# A minibinder for 6-carboxy-5,6,7,8-tetrahydropterin synthase

The surface this binder covers is a patch of strands and adjoining loops, rich in histidine and asparagine, with small nonpolar side chains among them and acidic ones nearby. It belongs to 6-carboxy-5,6,7,8-tetrahydropterin synthase from Phycisphaerae. Every structure and effect described here comes from computation, and none from measurement.

The target sequence is: MRLQRDVMPFQIASVRKFCAAHALKLYDGSMEPVHGHNWRVQVRVSADKLDAIGVVMDFHELEHLIDQLVVPWHNRHLNECPPFTTELNPTAENVAFHIGRSLKLPSGVTLLSVEVWETDENSALFEL

The 64-residue binder starts as: MKVKLKLEDGEEIIADLNLVLKEPDRIAYLGQHDDDMVFPQLIGDKIFVEINDDDPQLATATIL

Here is the predicted structure of the unmutated complex.
């Protein structure tokens, strides 16, 4: 019979920034004026066990994985970048969702959340 | 495109700008100066620039 108390998972997070413009399709079907933001992305991941050197994963590797997704957006108009070249509105929520679904984390590392700030004051959170 | 922008207070900044919107009545660019977002828009014969979340301000521009 196992005790119900488990060891808490270890977690790390990394923050990356990029600059991009976007324009959202509004409720009436019209497009808002294009506007630029400094975007901040926080990815939080966990593991049940630390690796041979005592980490969840290398911070530089986590940064690299995030950058592979967001660097192509840097100084661009998101509406002209995949996946937003489709009907998908480039909202902070959809940015967070796309990053979360696209990250290819190493074995033993689990995505907890992606949080995306469109401004210093406003964020969207994607959790699994 | 590398551009020098002269702001309302006389400050001059240099940004490498990408075209992000071209409409009949408005052209918009996006770039950075250091860590600051620089978002100039050409509307009519005037240039309005937003730096980060600050309100738009008039600017003049020189292509470098």
């Amino acid at each position: 019979m196992r005790l119900q108390r488990d060891v808490m998972p270890f977690q790390i997070a990394s923050v990356r920034k990029f600059c991009a413009a976007h324009a959202l399709k509004l409720y009436d079907g019209s497009m808002e004026p294009v506007h630029g933001h400094n975007w901040r992305v926080q990815v939080r991941v966990s593991a049940d066990k630390l690796d041979a050197i005592g980490v969840v994963m290398d911070f530089h590797e986590l940064e690299h994985l995030i950058d592979q997704l967001v660097v192509p957006w840097h100084n661009r108009h998101l509406n002209e970048c995949p996946p937003f070249t489709t009907e998908l509105n480039p909202t902070a929520e959809n940015v967070a969702f796309h990053i979360g679904r696209s990250l290819k984390l190493p074995s033993g590392v689990t995505l907890l959340s992606v949080e995306v700030w469109e401004t210093d004051e406003n964020s969207a959170l994607f959790e699994l | 495109m590398k551009v020098k922008l002269k702001l309302e207070d006389g400050e001059e900044i240099i940004a490498d700008l990408n075209l992000v919107l071209k409409e009949p009545d408005r052209i918009a660019y996006l770039g950075q100066h250091d860590d600051d977002m620089v978002f100039p828009q050409l509307i009519g014969d005037k240039i309005f620039v937003e730096i980060n979340d600050d309100d738009p301000q008039l600017a003049t521009a020189t292509i470098l």

Each candidate carries one or more mutations and is compared with the parent, the best design up to that point. Mutated positions always belong to the binder.

## The binder's fourth strand and its neighbors

Problem: Is the target predicted to be bound less tightly after M37->W/F39->V, both in the fourth strand?

Solution: Yes, less tightly, so the parent stays. Its M37 lies against target C19, G36 and H37, and its F39 against V34 and H35. The candidate cannot be placed with confidence. Tryptophan may be too bulky for a flexible methionine's spot, or valine too short to replace a ring.

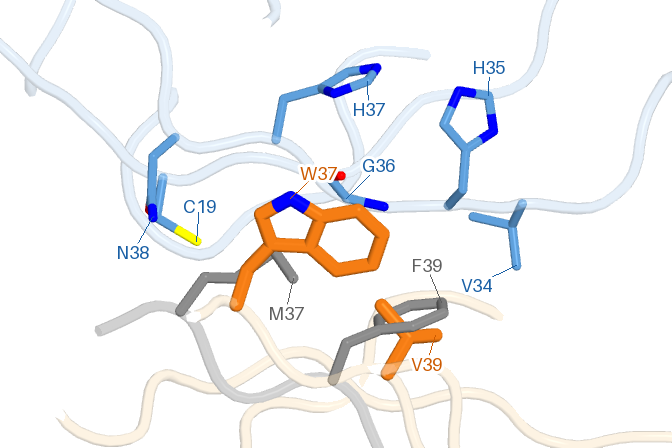
M37->W/F39->V near target C19 and V34 through N38, with old side chains gray, new ones orange and target residues blue. Only one of the repeated predictions is pictured each time, with dashes for its possible hydrogen bonds; the text counts only contacts that most of the models share.

Problem: Is the version with F39->Y/E50->D, in the fourth and fifth strands, expected to bind better than the parent?

Solution: No, it is a poorer binder in the prediction. Tyrosine adds a hydroxyl to the ring resting on target V34 and H35, and aspartate shortens a side chain that only grazes H35. No reliable binding mode emerges, and either mutation could be responsible.

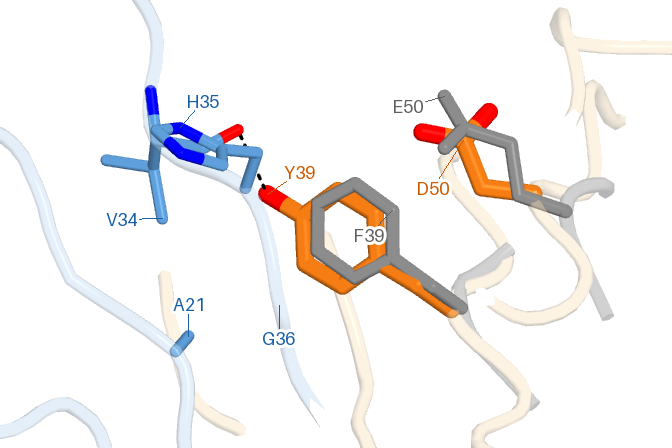
F39->Y/E50->D beside target V34, H35 and G36.

Problem: Where does N18->Q/Q32->N/F39->W, spanning strands two to four, belong: stronger, weaker or unchanged predicted binding?

Solution: Weaker. In the parent, N18 hydrogen-bonds to the backbone of target N75, while Q32 rests on C19 and hydrogen-bonds to H74. Both amides change length, which could spoil their geometry, and the ring at 39 grows. The candidate's placement is too uncertain to tell which matters.

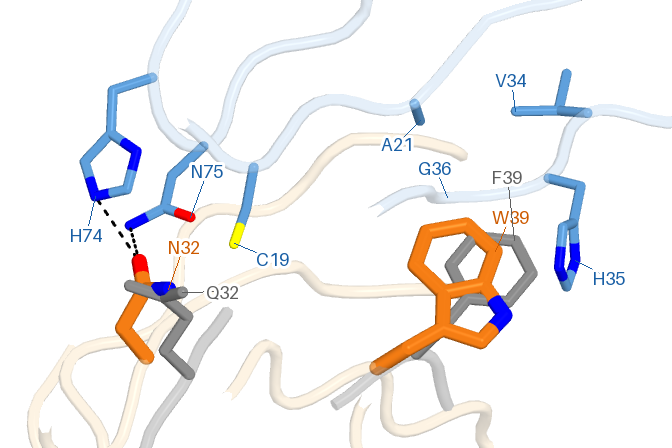
Q32->N and F39->W near target C19, V34, H35, H74 and N75.

## The strands facing target C19, V34 and N75

Problem: Does the modelled grip loosen after A15->V/Q32->D, in the second and third strands?

Solution: Yes, it loosens. A15 has no lasting contact with the target, whereas Q32 reaches C19 and H74. This pair adds a branched side chain at one site and a shorter, charged one at the other. Without a trustworthy model of the complex, the cause remains open.

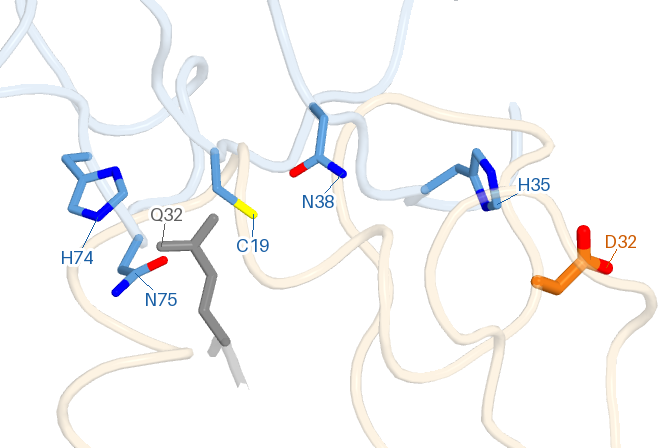
Q32->D, laid onto the parent's pose, near target C19, H74 and N75.

Problem: Does L30->Y/D35->A/E50->K make a better predicted binder than the parent?

Solution: No, a poorer one, with no dependable position on the target. In the parent, third-strand L30 nestles against target C19, A20, A21 and N75, a place that may not suit a large ring. Loop residue D35 and fifth-strand E50 only brush N38 and H35, respectively, though losing their charges could also count.

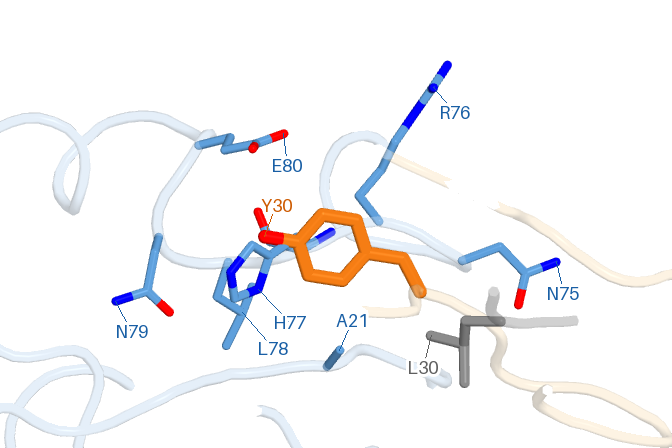
L30->Y, laid onto the parent's pose, near target A21 and N75 through E80.

Problem: Does L21->D, in the second strand, make computed binding stronger, weaker or no different?

Solution: Stronger, and this candidate becomes the parent. Aspartate lies against target V34 just as leucine does, and the gains appear nearby. Binder V20 now meets V34 too, and R26, previously against target P33, hydrogen-bonds to the V34 backbone. Perhaps the short acid lets this region settle closer or helps orient the arginine.

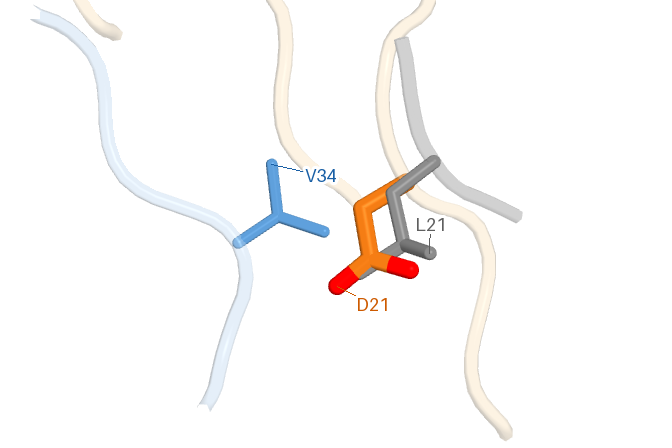
L21->D next to target V34.

Problem: Should we expect a looser hold after N18->W/N52->L, in the second strand and a loop?

Solution: Yes, a far looser one. N18 hydrogen-bonds to the backbone of target N75, and N52 to target N38. Leucine's side chain cannot make such a bond, and tryptophan has a very different shape. Losing these polar links may explain why the candidate finds no convincing fit.

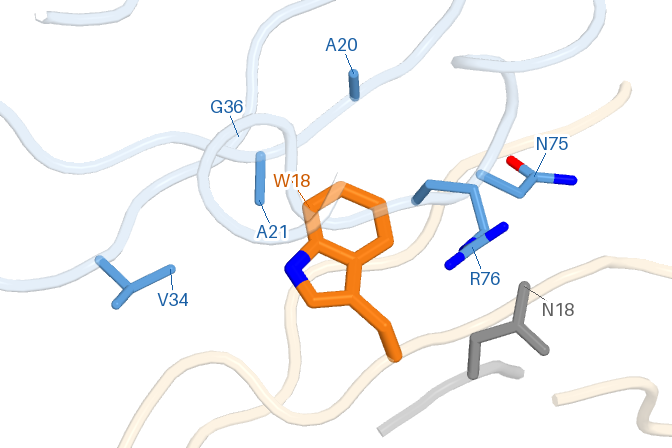
N18->W near target A21, V34, N75 and R76.

Problem: Is the I14->V/L30->I/D35->G version predicted to outdo the parent?

Solution: Yes, it is modelled as the better binder, and all three mutations carry forward. Position 14, in the second strand, stays clear of the target. Isoleucine, a branched residue suited to strands, keeps leucine's contacts with target C19, A20, A21 and N75. Where D35 only skims target N38, G35 forms a backbone hydrogen bond to it, possibly because glycine lets the loop bend. Binder Q32 eases off C19. The new bond is a plausible source of the gain, but no mutation is isolated.

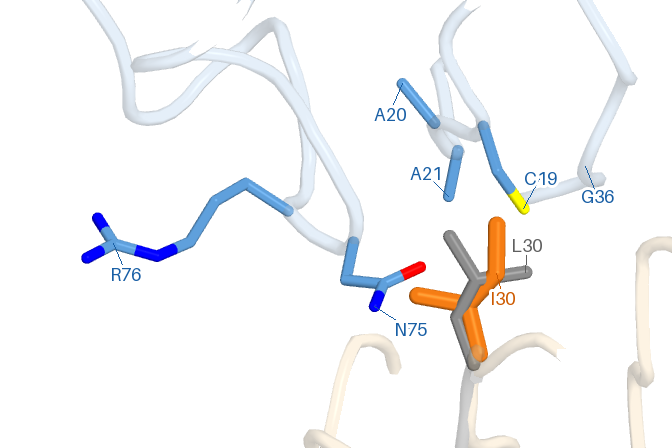
L30->I against target C19, A20, A21 and N75.

Problem: How would you classify D21->E/G31->E, in the second and third strands: stronger, weaker or unchanged in predicted binding?

Solution: Much weaker, and its docking is unresolved. Glutamate lengthens the acid beside target V34. It also puts a charged side chain where G31, which has none, lightly touches target C19 and N75. Crowding at either site is possible.

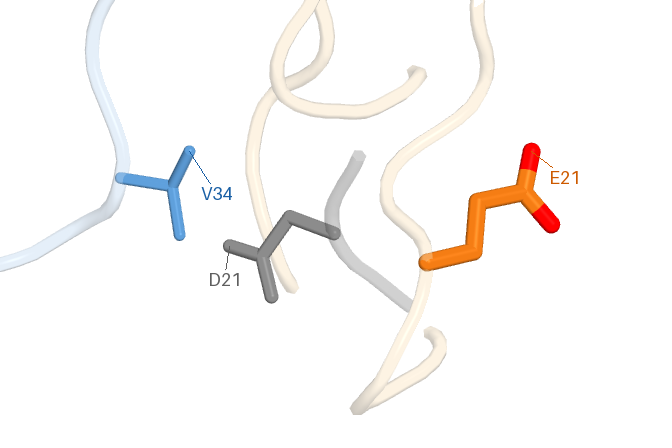
D21->E, laid onto the parent's pose, beside target V34.

## Across the binder's central strands

Problem: Is the target expected to be held less firmly after R26->E/D36->Q/F39->I, in the third and fourth strands?

Solution: Yes, far less firmly. Glutamate cannot donate the hydrogen bond that R26 gives the backbone of target V34. Isoleucine removes the flat ring now lying on H35 and G36, while D36 has only a glancing contact with N38 to lose. These are inferences from the parent, since the candidate has no credible placement.

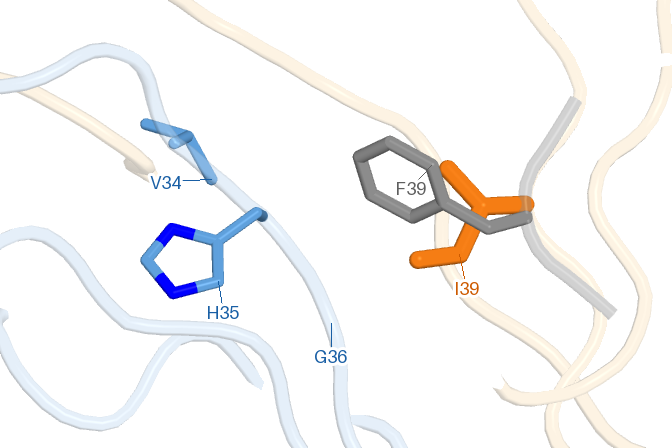
F39->I, laid onto the parent's pose, near target V34, H35 and G36.

Problem: Does V20->A/D36->S/M37->Q improve on the parent's predicted binding?

Solution: No, it is far poorer. Second-strand V20 fits against target A21, V34 and H77, and alanine offers less surface. Glutamine makes M37 polar where it covers C19, G36 and H37, and serine removes a charge near N38. Weakened nonpolar packing is a reasonable guess, though how this candidate would sit is unclear.

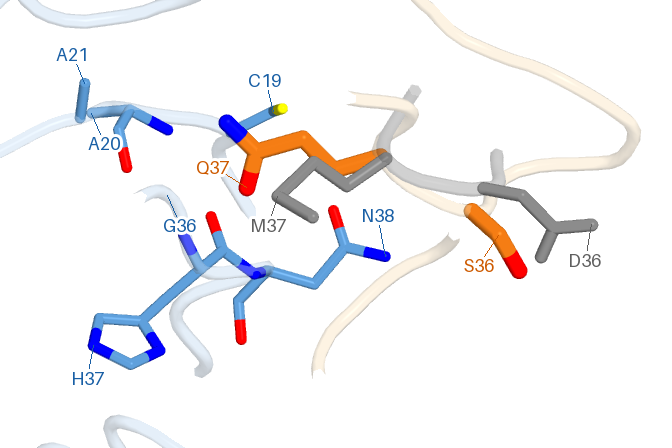
M37->Q and D36->S, laid onto the parent's pose, near target C19, G36, H37 and N38.

Problem: Stronger, weaker or the same: what is the prediction for D21->M/R26->A/D36->N?

Solution: Weaker. M21 still meets target V34, and N36 grazes N38 as aspartate does, but A26 loses the hydrogen bond to the V34 backbone and makes no stable contact. Binder Q32 gains packing on C19 and H74, and F39 on V34, yet these additions apparently fail to compensate.

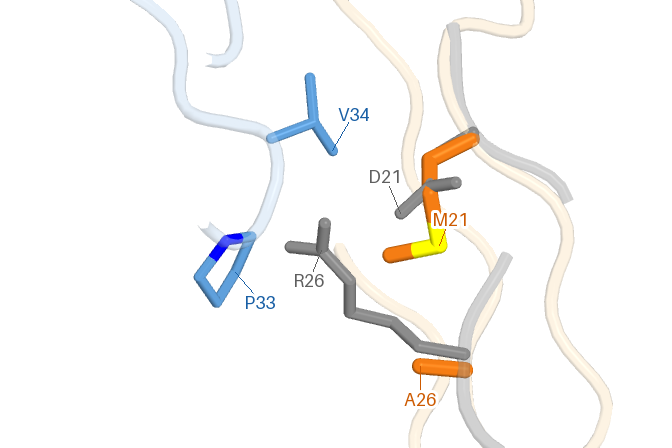
D21->M and R26->A beside target P33 and V34.

Problem: Does computed binding slacken after N18->G/M37->F, in the second and fourth strands?

Solution: Yes, greatly, leaving no well-defined complex. Glycine removes the amide that bonds to the backbone of target N75 and may destabilize the strand. Phenylalanine sets a rigid ring where methionine can bend to fit C19, G36 and H37. Either could be costly.

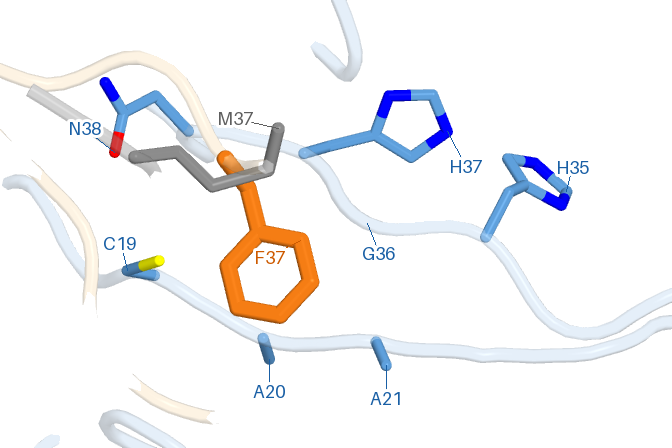
M37->F, laid onto the parent's pose, near target C19, G36 and H37.

Problem: With only R26->A, in the third strand, is the candidate a better predicted binder than the parent?

Solution: No, a poorer one. Alanine neither reaches the target nor replaces the hydrogen bond to the V34 backbone. This isolates the arginine's value, and suggests that its removal could account for the decline with D21->M/R26->A/D36->N.

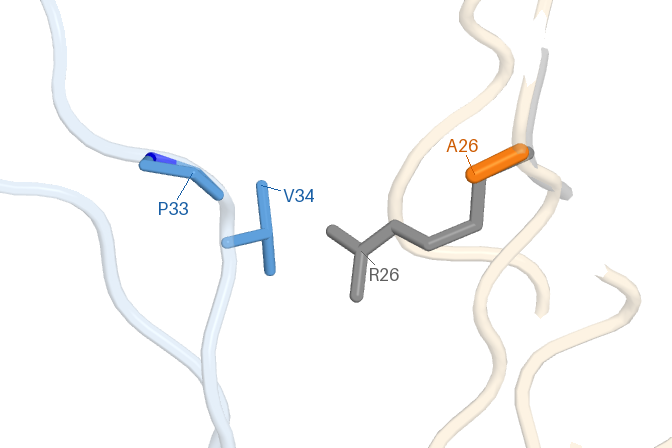
R26->A near target P33 and V34.

## The third strand and the periphery

Problem: Does R26->Q/Q32->N fall under stronger, weaker or unchanged modelled binding?

Solution: Weaker. Glutamine can donate hydrogen bonds, but Q26 makes no persistent contact, perhaps because it is too short to reach the backbone of target V34. N32 settles against H74, whereas the parent's Q32 only brushes C19, N38, H74 and N75. That packing does not appear to offset the lost bond.

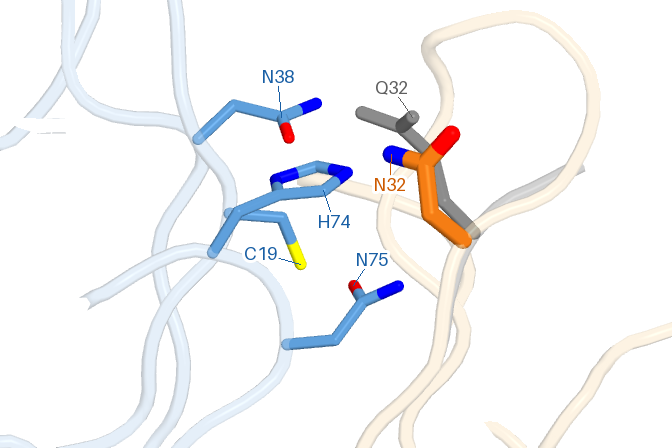
Q32->N near target C19, N38, H74 and N75.

Problem: Is the target predicted to be bound less tightly after Q32->D/D55->P, in the third strand and a loop?

Solution: No, far more tightly, and this is the new parent. D32 trades glutamine's faint contacts for packing on target C19 and H74 and hydrogen bonds to H74 and N75. Binder I30 shifts from C19 and A21 toward R76, and M37 gains N38. Position 55 stays off the target, though proline may stiffen its loop.

A short carboxylate seems well suited to accept these bonds. Yet Q32->D also appears in the weaker A15->V/Q32->D candidate, built on the starting design, so its benefit may depend on the surrounding sequence, and P55 may share the credit.

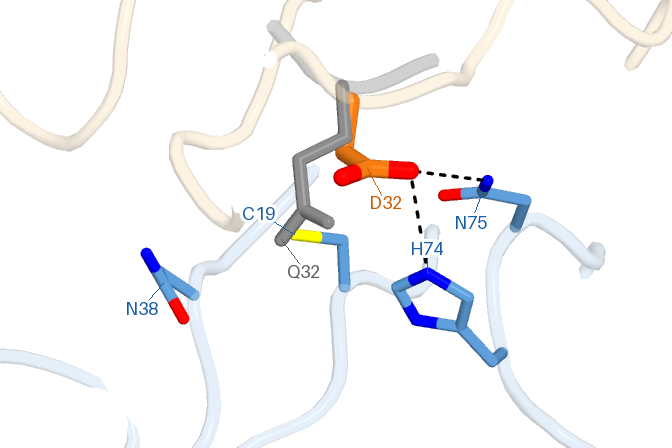
Q32->D beside target C19, N38, H74 and N75.

Problem: Is the K4->R/D9->S/I13->V version expected to bind better than the parent?

Solution: No, they are predicted to be about on par, so the parent stays. These positions, in the first strand, a loop and the second strand, make no regular contact before or after. Elsewhere, I30 exchanges target R76 for A21, D32 leaves C19 and M37 leaves N38, with little net effect.

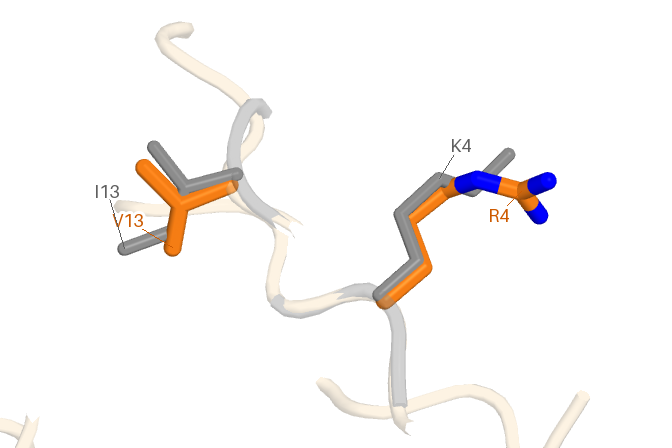
K4->R and I13->V, with no target residue close enough to draw.

Problem: Would you file E11->R/E50->Q, in the second and fifth strands, under stronger, weaker or unchanged predicted binding?

Solution: Stronger, and both mutations are kept. Position 11 remains away from the target, and Q50 just grazes G36, where glutamate has no steady contact. Binder I30 returns from R76 to C19 and A21, D32 leaves C19, and D53 no longer sits close to the like-charged target D120. A less negative binder may suit this acidic neighborhood, but the mutated residues' own contacts explain little.

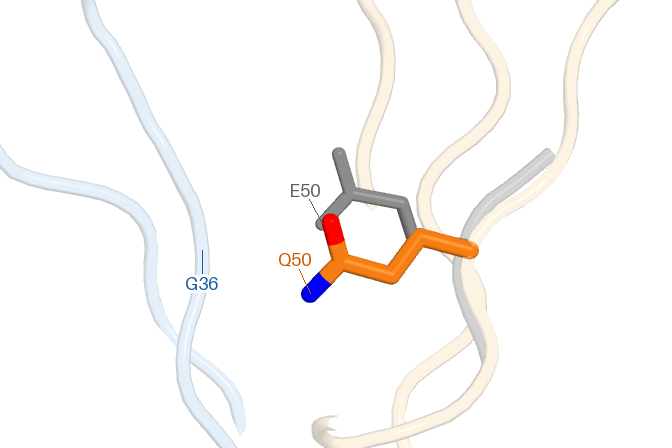
E50->Q near target G36.

## What this target wants

The best design carries E11->R/I14->V/L21->D/L30->I/Q32->D/D35->G/E50->Q/D55->P. It has a confidently modelled interface and is predicted to bind far better than the start.

Its sequence is: MKVKLKLEDGREIVADLNLVDKEPDRIAYIGDHDGDMVFPQLIGDKIFVQINDDPPQLATATIL

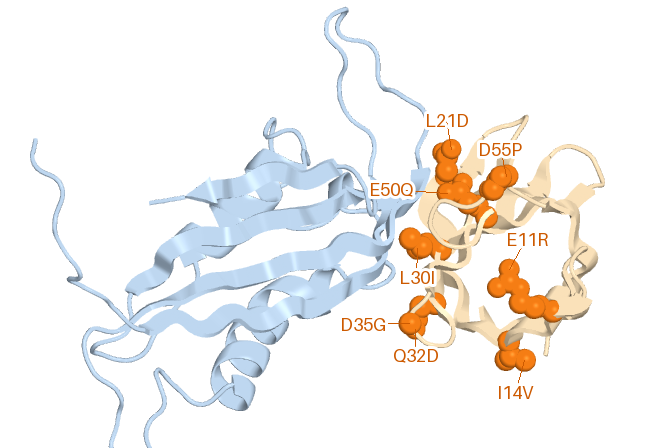
The final complex, with the target pale blue, the binder pale orange and side chains that differ from the start as orange spheres.

The predictions favor moderately sized nonpolar side chains at the center. Binder V20 covers target A21, V34 and H77, and I30 covers C19, A20, A21 and N75. A flexible M37 spans C19 and G36 through N38, and the F39 ring lies on H35 and G36.

Around them, the models favor well-placed hydrogen bonds: N18 to the backbone of target N75, a long R26 to the backbone of V34, a short acidic D32 to H74 and N75, and both N52 and the G35 backbone to N38. Next to V34, aspartate is preferred to leucine at binder position 21. Only that preference and the value of R26 rest on single mutations; the others are inferred from combinations.

The predictions argue against shortening R26 and, less directly, against rings at 30 or 37, shrinking V20, and replacing N18, G31, F39 or N52. Extra negative charge near target D120 and E121 also looks unwise. Binder D53, which rests on T119, still lies close to E121, and no candidate tests changing it.